# Fitting an antibody to a helical surface of a Streptomyces protein

How does a binder cover a surface where small alanines and greasy leucines lie among charged side chains? Burying the nonpolar groups pays, but burying a charge costs unless something replaces the water around it. This site on the helicase associated domain protein from Streptomyces poses that problem. Every structure here is computed and every binding outcome is deduced from those models, with nothing measured.

Target: MSLTHCPKTEKSHAEARKGGSPAFERGLAALAQYKARTGSVGPVSRSHIEVLPDGTQVRLGVFLSNSKSRRAKLSTDKLQQLAAVGLDWAS

Starting antibody Fv: VH: EVQLQESGAELVRPGTSVKMSCKAAGYTFTYYEIGWVKQRPGHGLEWIGDIGPGTGKTNYNEKFKGKATLTADTSSSTAYMQLSSLTSEDSALYYCARGRFILLGILDYWGQGTLVTVSA VL: DIVMTQSPASLSASVGETVTITCRASENIKNELTWYQQKQGKSPQLLVYNRKFLKEGVPSRFSGSGSGTQFSLKINSLQPEDFGSYYCQHGYKNPYTFGTGTKLEIK

Co-folded model of the target and the binder:
Amino acid sequence: MSLTHCPKTEKSHAEARKGGSPAFERGLAALAQYKARTGSVGPVSRSHIEVLPDGTQVRLGVFLSNSKSRRAKLSTDKLQQLAAVGLDWAS
Amino acid sequence: EVQLQESGAELVRPGTSVKMSCKAAGYTFTYYEIGWVKQRPGHGLEWIGDIGPGTGKTNYNEKFKGKATLTADTSSSTAYMQLSSLTSEDSALYYCARGRFILLGILDYWGQGTLVTVSA
Amino acid sequence: DIVMTQSPASLSASVGETVTITCRASENIKNELTWYQQKQGKSPQLLVYNRKFLKEGVPSRFSGSGSGTQFSLKINSLQPEDFGSYYCQHGYKNPYTFGTGTKLEIK
């Protein structure tokens, strides 16, 4: 694969080995938590940070904004999951 | 790969309690809910309740309040269900399953089931 | 509680046929309908969520449709591995009840 396997970012590499898309899974978990707490998927301020039960801070507003603007690059599976939570632009 | 491994079959007496486990692997345990489902021949599938492991928050089917108690241990990535005051009506196969979206009733990965037999 | 009624309760079909299973909710559940497949002696498996989205890896011969109170699961070109029981479930409000089930048998 690459020239030299990057020895750093061992934390990120370990998360990637769990399978799936860790950043997307964190974003989706944060969105689900937000919806459960508020009853709605939006509007969510771009600056909003959702804190998951393990203390992970997720920039949910950024996640949603970036996912919307880059939706043509999202897999069908990811778009369907976002649509199922209630995001109208993912339909 | 996502896996839910349930504890083994239980043969128990009426009036006692049983506690079964559901060990999760292959995903971040606190990002999803764990739901519990009862299956008996002739009664189909019944949703018992769910728990958010990170918060400990539970939702119970009113039918199972007082019968089932849901807990979770994040350090071991294990969810538990305790059934109390057992009767023959509690003899069933009990599944744990991962909830994909909180409060949406979408169970995307299932354990193999724990068989509980209540016999005098 | 929202009652989920499936029909038919039992269905026999040959490999290659197209079959449709229906699920009716006693109240409007909007799009919050999930389909599961349970093969004999196995745990249920997610097939379809939000009435029409296939779980990753589910063959495209499966399709879900409907909204409100009437939903369908269609299996085009039935295969031997599709035999088993099918259950719907709503996610609209507690309790998240399952349908009565449909057993699909291969002729």

Binder residues are marked HC for the heavy chain or LC for the light chain, and numbering is sequential along each chain. Each mutant is built on the running best, initially the starting Fv, and compared with it.

## The heavy chain loops and CDR-L2

HC Tyr31 in CDR-H1 lies against target Arg26, Ala29 and Leu52, while HC Arg100 in CDR-H3 hydrogen bonds to target Gln81. How would you describe the impact on binding of changing HC tyrosine 31 to lysine and HC arginine 100 to glutamine?

Strongly negative, according to the prediction, and the mutant cannot be placed reliably on the target. Lysine may be repelled by target Arg26, and glutamine lacks the reach and charge of arginine. Either could be responsible, and neither is kept.

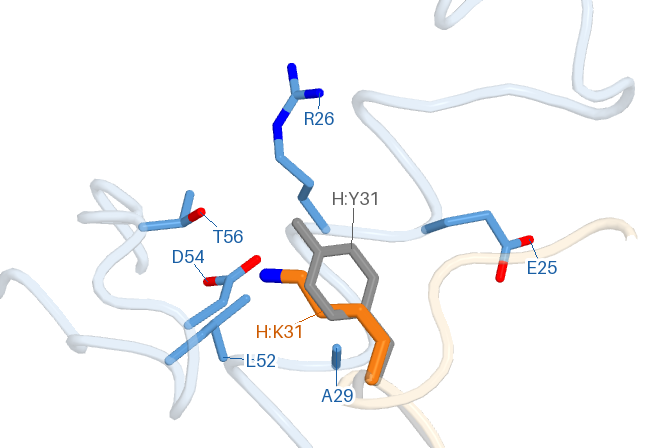
HC tyrosine 31 (gray) to lysine (orange) is overlaid on the earlier pose, with target residues including Arg26, Ala29 and Leu52 in blue. Throughout, dashed lines are the polar contacts of just the one model drawn; the discussion ignores those that don't recur across predictions.

In CDR-L2, LC Phe53 rests on target Gln80 and Ala83, and LC Leu54 grazes that glutamine. LC Gly91 in CDR-L3 has no lasting contact. True or false: compared with the running best, taking LC phenylalanine 53 to tyrosine, leucine 54 to asparagine and glycine 91 to serine changes binding very little?

False; predicted binding deteriorates, so the starting Fv stays. Contacts at these three positions are unchanged, but HC Ile102 leaves target Ala36 and HC Leu103 meets target Lys35. An indirect shift of CDR-H3 is possible, though the contacts do not explain the loss.

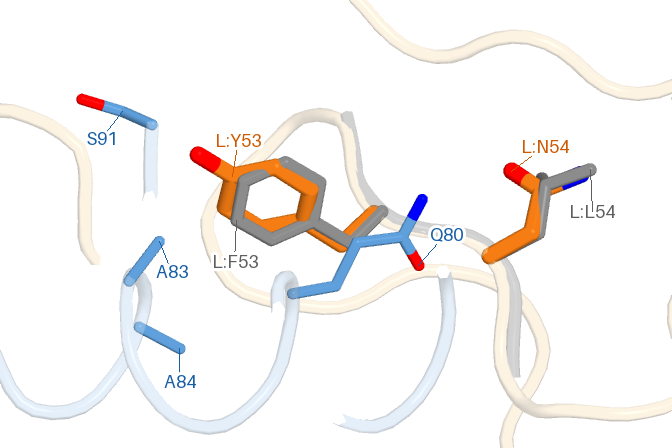
LC phenylalanine 53 to tyrosine and leucine 54 to asparagine are shown with target Gln80, Ala83 and Ala84.

The framework residue LC Tyr49 covers target Gln80, Gln81 and Ala84, beside LC Phe53 on the same helix. Will the target be bound less tightly after changing LC tyrosine 49 to serine and LC phenylalanine 53 to leucine?

Yes, far less tightly in the model, which finds no dependable arrangement of the complex. Removing both rings probably uncovers much of this helix, whose small alanines let flat side chains approach closely. The pair is dropped.

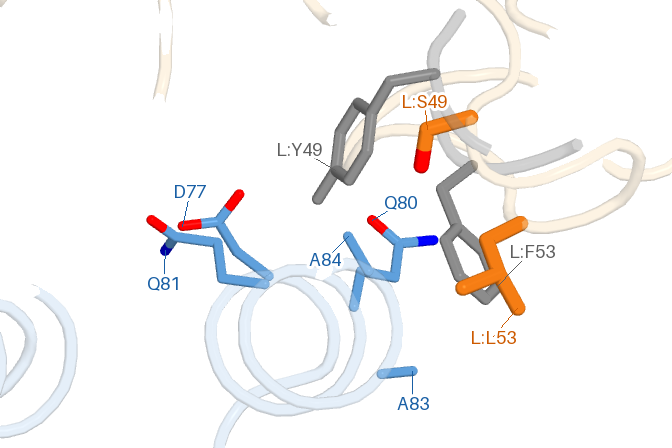
LC tyrosine 49 to serine and phenylalanine 53 to leucine are shown with target Gln80, Gln81, Ala83 and Ala84.

HC Thr55 in CDR-H2 touches target Pro53, and HC Arg100 meets target Gln81. Would you expect changing HC threonine 55 to aspartate and HC arginine 100 to glycine to destabilise the complex?

Yes, it is predicted to be greatly destabilised, and its geometry becomes uncertain. Aspartate may bring a like charge near target Asp54, while glycine removes a hydrogen bonding side chain and may loosen CDR-H3. The running best is unchanged.

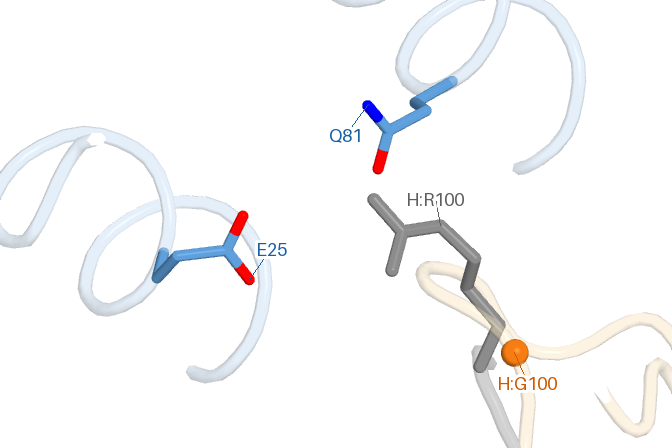
HC arginine 100 to glycine is overlaid on the earlier pose beside target Glu25 and Gln81.

HC Gly26 in CDR-H1 brushes target Lys18. In CDR-L2, LC Asn50 sits on target Ala84 and LC Phe53 on target Gln80 and Ala83. Is the mutant with HC glycine 26 to threonine, LC asparagine 50 to serine and LC phenylalanine 53 to isoleucine predicted to be the better binder?

No, it is predicted to be much worse and is set aside. Its contacts cannot be read reliably. Smaller CDR-L2 side chains may cover the helix poorly, or threonine may strain a backbone shape that glycine permits.

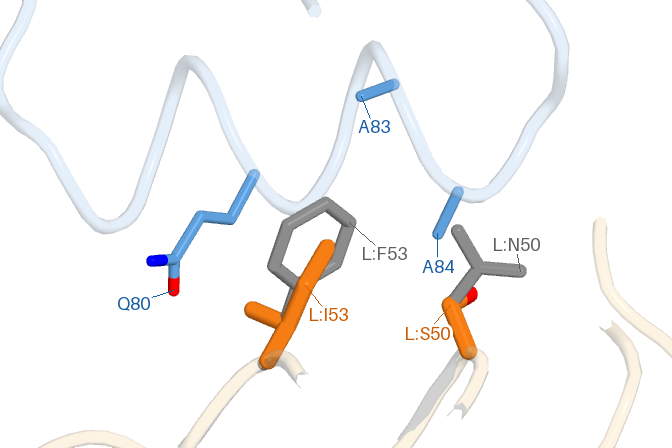
LC asparagine 50 to serine and phenylalanine 53 to isoleucine are overlaid on the earlier pose beside target Gln80, Ala83 and Ala84.

## CDR-H3 and the flanking rings

HC Phe101 in CDR-H3 contacts target Leu28 and Val85. HC Tyr31 covers the patch around target Ala29, and LC Tyr49 the patch around target Gln81. What is the impact of changing HC tyrosine 31 to alanine, HC phenylalanine 101 to methionine and LC tyrosine 49 to tryptophan?

The computed impact is very negative, with no convincing docking, and the starting Fv remains. Two rings vanish and a third grows, so both lost packing and crowding are plausible.

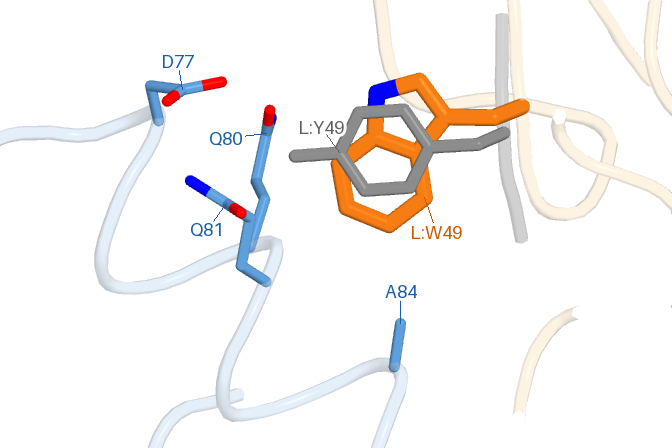
LC tyrosine 49 to tryptophan is shown with target Asp77, Gln80, Gln81 and Ala84.

HC Ile102 in CDR-H3 leans on target Ala36. True or false: HC isoleucine 102 to serine changes binding very little?

False; predicted binding improves, and this mutant becomes the running best. HC Ser102 touches target Lys35, and HC Tyr31 gains packing and a hydrogen bond with target Asp54. As the only substitution, serine earns the credit. A small polar group may suit the neighbourhood of a lysine better than a bulky hydrocarbon, letting the loops settle differently.

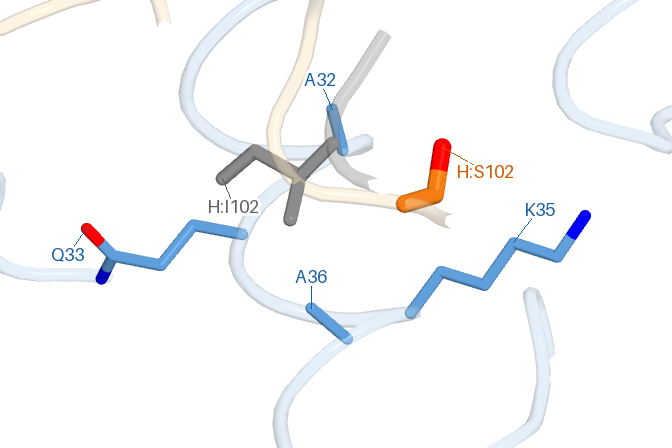
HC isoleucine 102 to serine is shown with target Ala32, Gln33, Lys35 and Ala36.

HC Tyr31 now hydrogen bonds to target Asp54 and Thr56 while keeping its earlier packing. HC Phe101 lies against target Gln33, and LC Phe53 still meets target Gln80 and Ala83. Will the target be bound less tightly after changing HC tyrosine 31 to tryptophan, HC phenylalanine 101 to leucine and LC phenylalanine 53 to tyrosine?

No, it is predicted to be bound more tightly, and all three are carried forward. HC Trp31 spans target Glu25, Arg26, Ala29 and Leu52 and hydrogen bonds to target Asp54. HC Leu101 reaches target Gln33 and Ala36, LC Tyr53 keeps the old contacts, and HC Thr55 regains target Pro53. The indole's broad face and hydrogen bond donor may suit this mixed patch, but its contribution is not isolated.

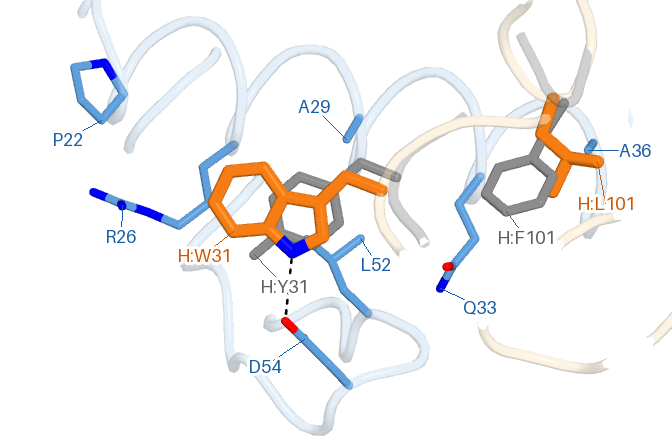
HC tyrosine 31 to tryptophan and phenylalanine 101 to leucine are shown with target Arg26, Ala29, Gln33, Ala36, Leu52 and Asp54.

## Around target Glu25 and the Pro53 loop

In the running best, HC Arg100 forms a salt bridge with target Glu25 and lies along target Leu28. HC Gly54 in CDR-H2 just reaches target Pro53. Would you expect changing HC glycine 54 to valine and HC arginine 100 to glutamine to destabilise the complex?

Yes, the modelled complex is severely destabilised and has no trustworthy geometry, so neither is adopted. Neutral glutamine cannot keep the salt bridge, which is a likely cause, although valine could also distort CDR-H2.

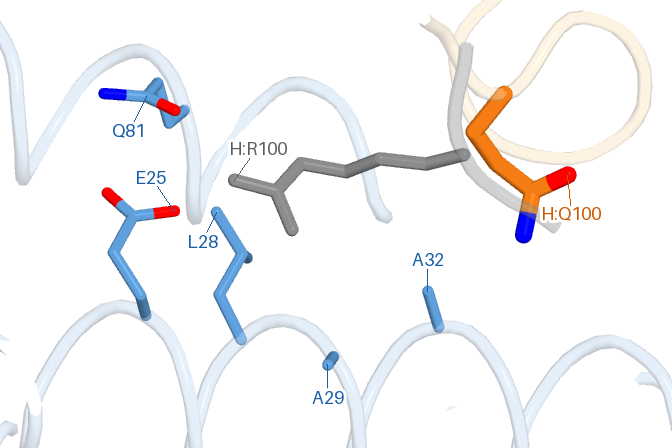
HC arginine 100 to glutamine is overlaid on the earlier pose near target Glu25, Leu28 and Gln81.

HC Thr30 in CDR-H1 skims target Pro53 and Asp54, next to the broad footprint of HC Trp31. LC Tyr49 covers its helix and hydrogen bonds to the backbone of target Gln81. Is the mutant with HC threonine 30 to methionine, HC tryptophan 31 to histidine and LC tyrosine 49 to serine predicted to bind better?

No, it is predicted to bind far worse, with no clear placement, and is discarded. Shrinking two large aromatics probably removes packing from both chains at once. The effect of methionine cannot be separated.

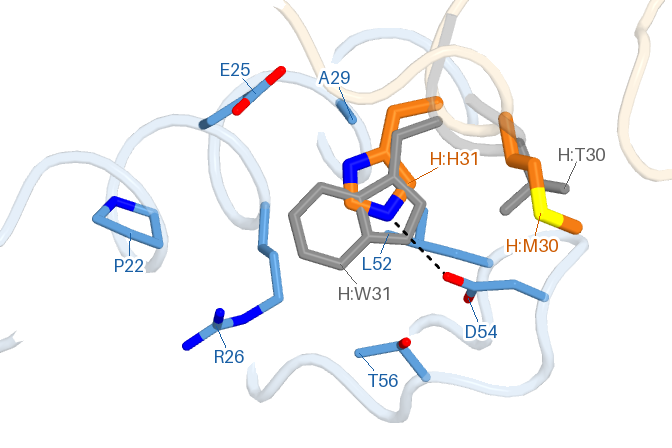
HC threonine 30 to methionine and tryptophan 31 to histidine are shown with target Glu25, Arg26, Ala29, Leu52 and Asp54.

HC Tyr32 in CDR-H1 hydrogen bonds to target Glu25, whereas HC Thr30 only brushes the target loop. How would you describe the impact of changing HC threonine 30 to phenylalanine and HC tyrosine 32 to histidine?

Sharply negative, the model suggests, and the running best stands. The new contacts are uncertain. Histidine may be too short to reach the carboxylate as the tyrosine hydroxyl does, or phenylalanine may fit badly beside the loop.

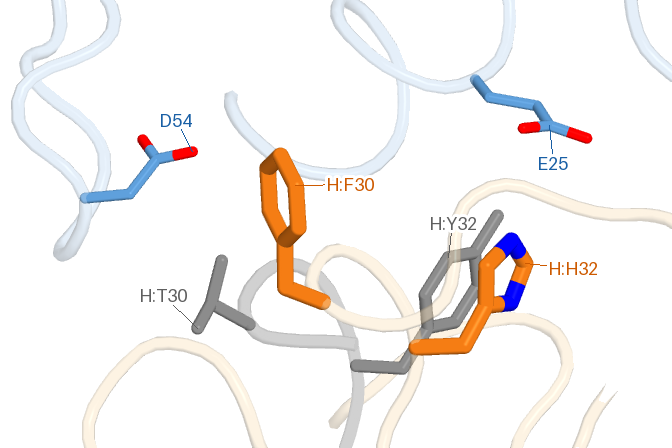
HC threonine 30 to phenylalanine and tyrosine 32 to histidine are shown with target Glu25 and Asp54.

HC Thr30 borders target Asp54, HC Arg100 pairs with target Glu25, and LC Asn50 touches target Ala84. True or false: taking HC threonine 30 to alanine, HC arginine 100 to glycine and LC asparagine 50 to tyrosine changes binding very little?

False; computed binding deteriorates greatly, no settled complex emerges, and none is retained. Losing the salt bridge is again a reasonable suspect, while the larger tyrosine may crowd the helix.

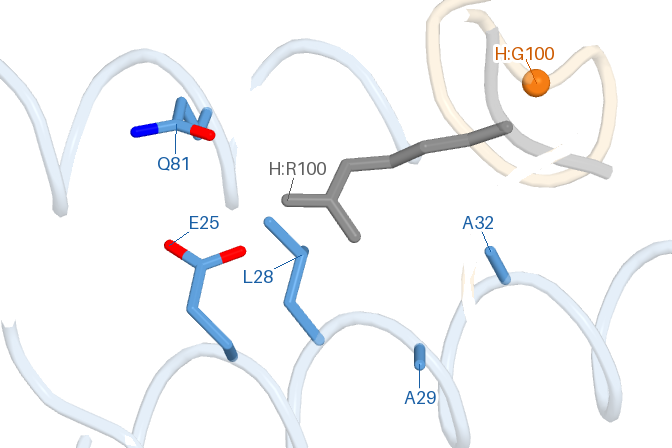
HC arginine 100 to glycine is overlaid on the earlier pose near target Glu25, Leu28 and Ala29.

HC Leu101 rests on target Gln33 and Ala36, and HC Thr30 lies at the edge of target Pro53 and Asp54. Will the target be bound less tightly after changing HC threonine 30 to tyrosine and HC leucine 101 to tryptophan?

Yes, much less tightly by prediction, so the running best holds. With no reliable structure the cause is unclear, but either added ring could demand more room than is available.

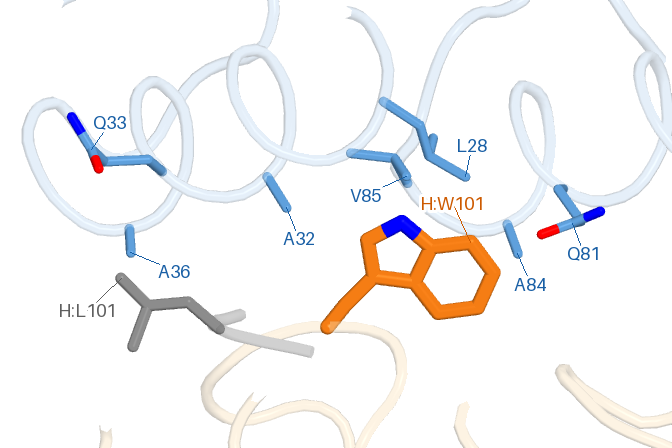
HC leucine 101 to tryptophan is overlaid on the earlier pose near target Leu28, Gln33, Ala36 and Val85.

HC Arg100 meets both target Glu25 and Leu28, and HC Thr30 grazes target Asp54. Would you expect changing HC threonine 30 to arginine and HC arginine 100 to leucine to destabilise the complex?

Yes, a large loss of stability is predicted, leaving the binder's position unresolved, and the pair is rejected. Leucine offers hydrocarbon but no charge, and an arginine elsewhere apparently does not compensate. Where the positive charge sits seems to matter.

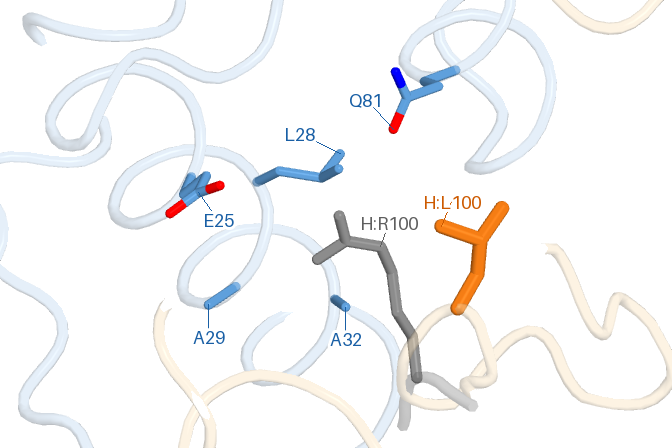
HC arginine 100 to leucine is shown with target Glu25, Leu28, Ala29 and Ala32.

HC Thr30 still makes only glancing contact with the target loop, and HC Leu101 still meets target Gln33 and Ala36. Is the mutant with HC threonine 30 to leucine and HC leucine 101 to isoleucine predicted to be the better binder?

Yes, predicted better, and both are kept. HC Leu30 lies against target Asp54, while HC Ile101 has no persistent target contact. HC Trp31 gains target Pro22, HC Tyr32 adds packing against target Glu25, and HC Arg100 hydrogen bonds to that glutamate's backbone. In exchange, HC Trp31 loses target Leu52 and its bond to target Asp54, and HC Ser102 loses a bond to the backbone of target Ala32. A closer fit around the glutamate may outweigh these losses, though neither substitution can be credited alone. Earlier mutants at HC position 30 all altered other contact residues too, so they never show that threonine is needed.

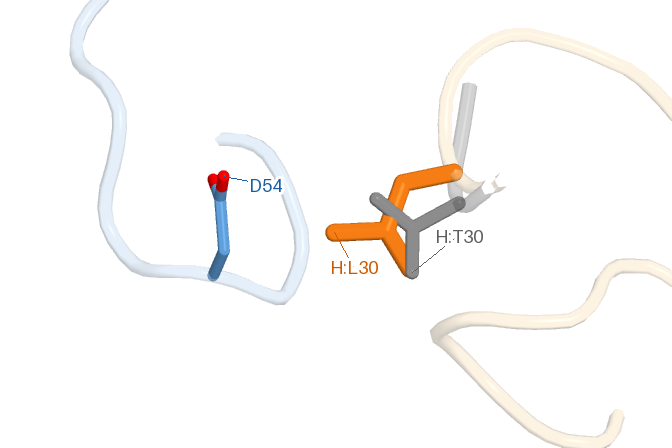
HC threonine 30 to leucine is shown with target Asp54.

## The whole interface

This last mutant is the overall best, predicted to bind far better than the starting Fv. It carries HC Leu30, Trp31, Ile101 and Ser102, together with LC Tyr53.

Final Fv: VH: EVQLQESGAELVRPGTSVKMSCKAAGYTFLWYEIGWVKQRPGHGLEWIGDIGPGTGKTNYNEKFKGKATLTADTSSSTAYMQLSSLTSEDSALYYCARGRISLLGILDYWGQGTLVTVSA VL: DIVMTQSPASLSASVGETVTITCRASENIKNELTWYQQKQGKSPQLLVYNRKYLKEGVPSRFSGSGSGTQFSLKINSLQPEDFGSYYCQHGYKNPYTFGTGTKLEIK

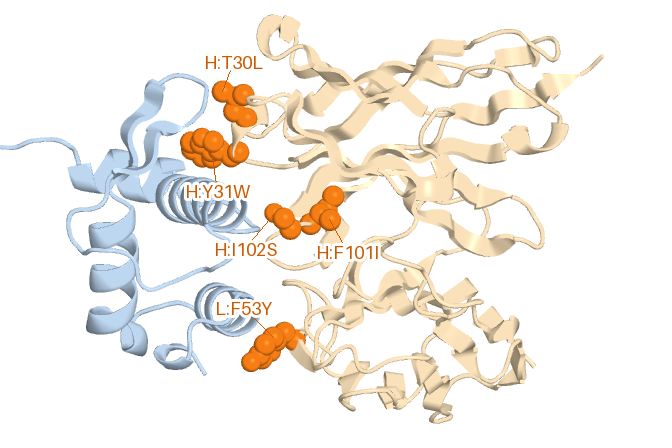
The final complex is shown with the target pale blue, the binder pale orange and side chains that differ from the start as orange spheres.

What does this target want from a binder? The predictions favor surrounding target Glu25 with a salt bridge from HC Arg100, a hydrogen bond from HC Tyr32 and a broad aromatic at HC position 31. The nonpolar patch takes aliphatic side chains: HC Leu103 covers target Leu28, Leu31, Ala32 and Val85, and HC Leu104 covers target Gln81, Ala84 and Val85, though neither is tested by substitution. Rings at LC positions 49 and 53, with LC Asn50 alongside, cover the helix around target Ala84.

Small, polar serine is favored over isoleucine at HC position 102, the only preference established singly. Medium aliphatic side chains are accommodated at HC positions 30 and 101. LC Glu56 remains near target Asp77, a possible repulsion that is untested.

The predictions argue against replacing HC Arg100 or Tyr32, shrinking the ring at HC position 31, removing the light chain rings or putting tryptophan at HC position 101 or LC position 49, although each warning rests on mutants with several substitutions.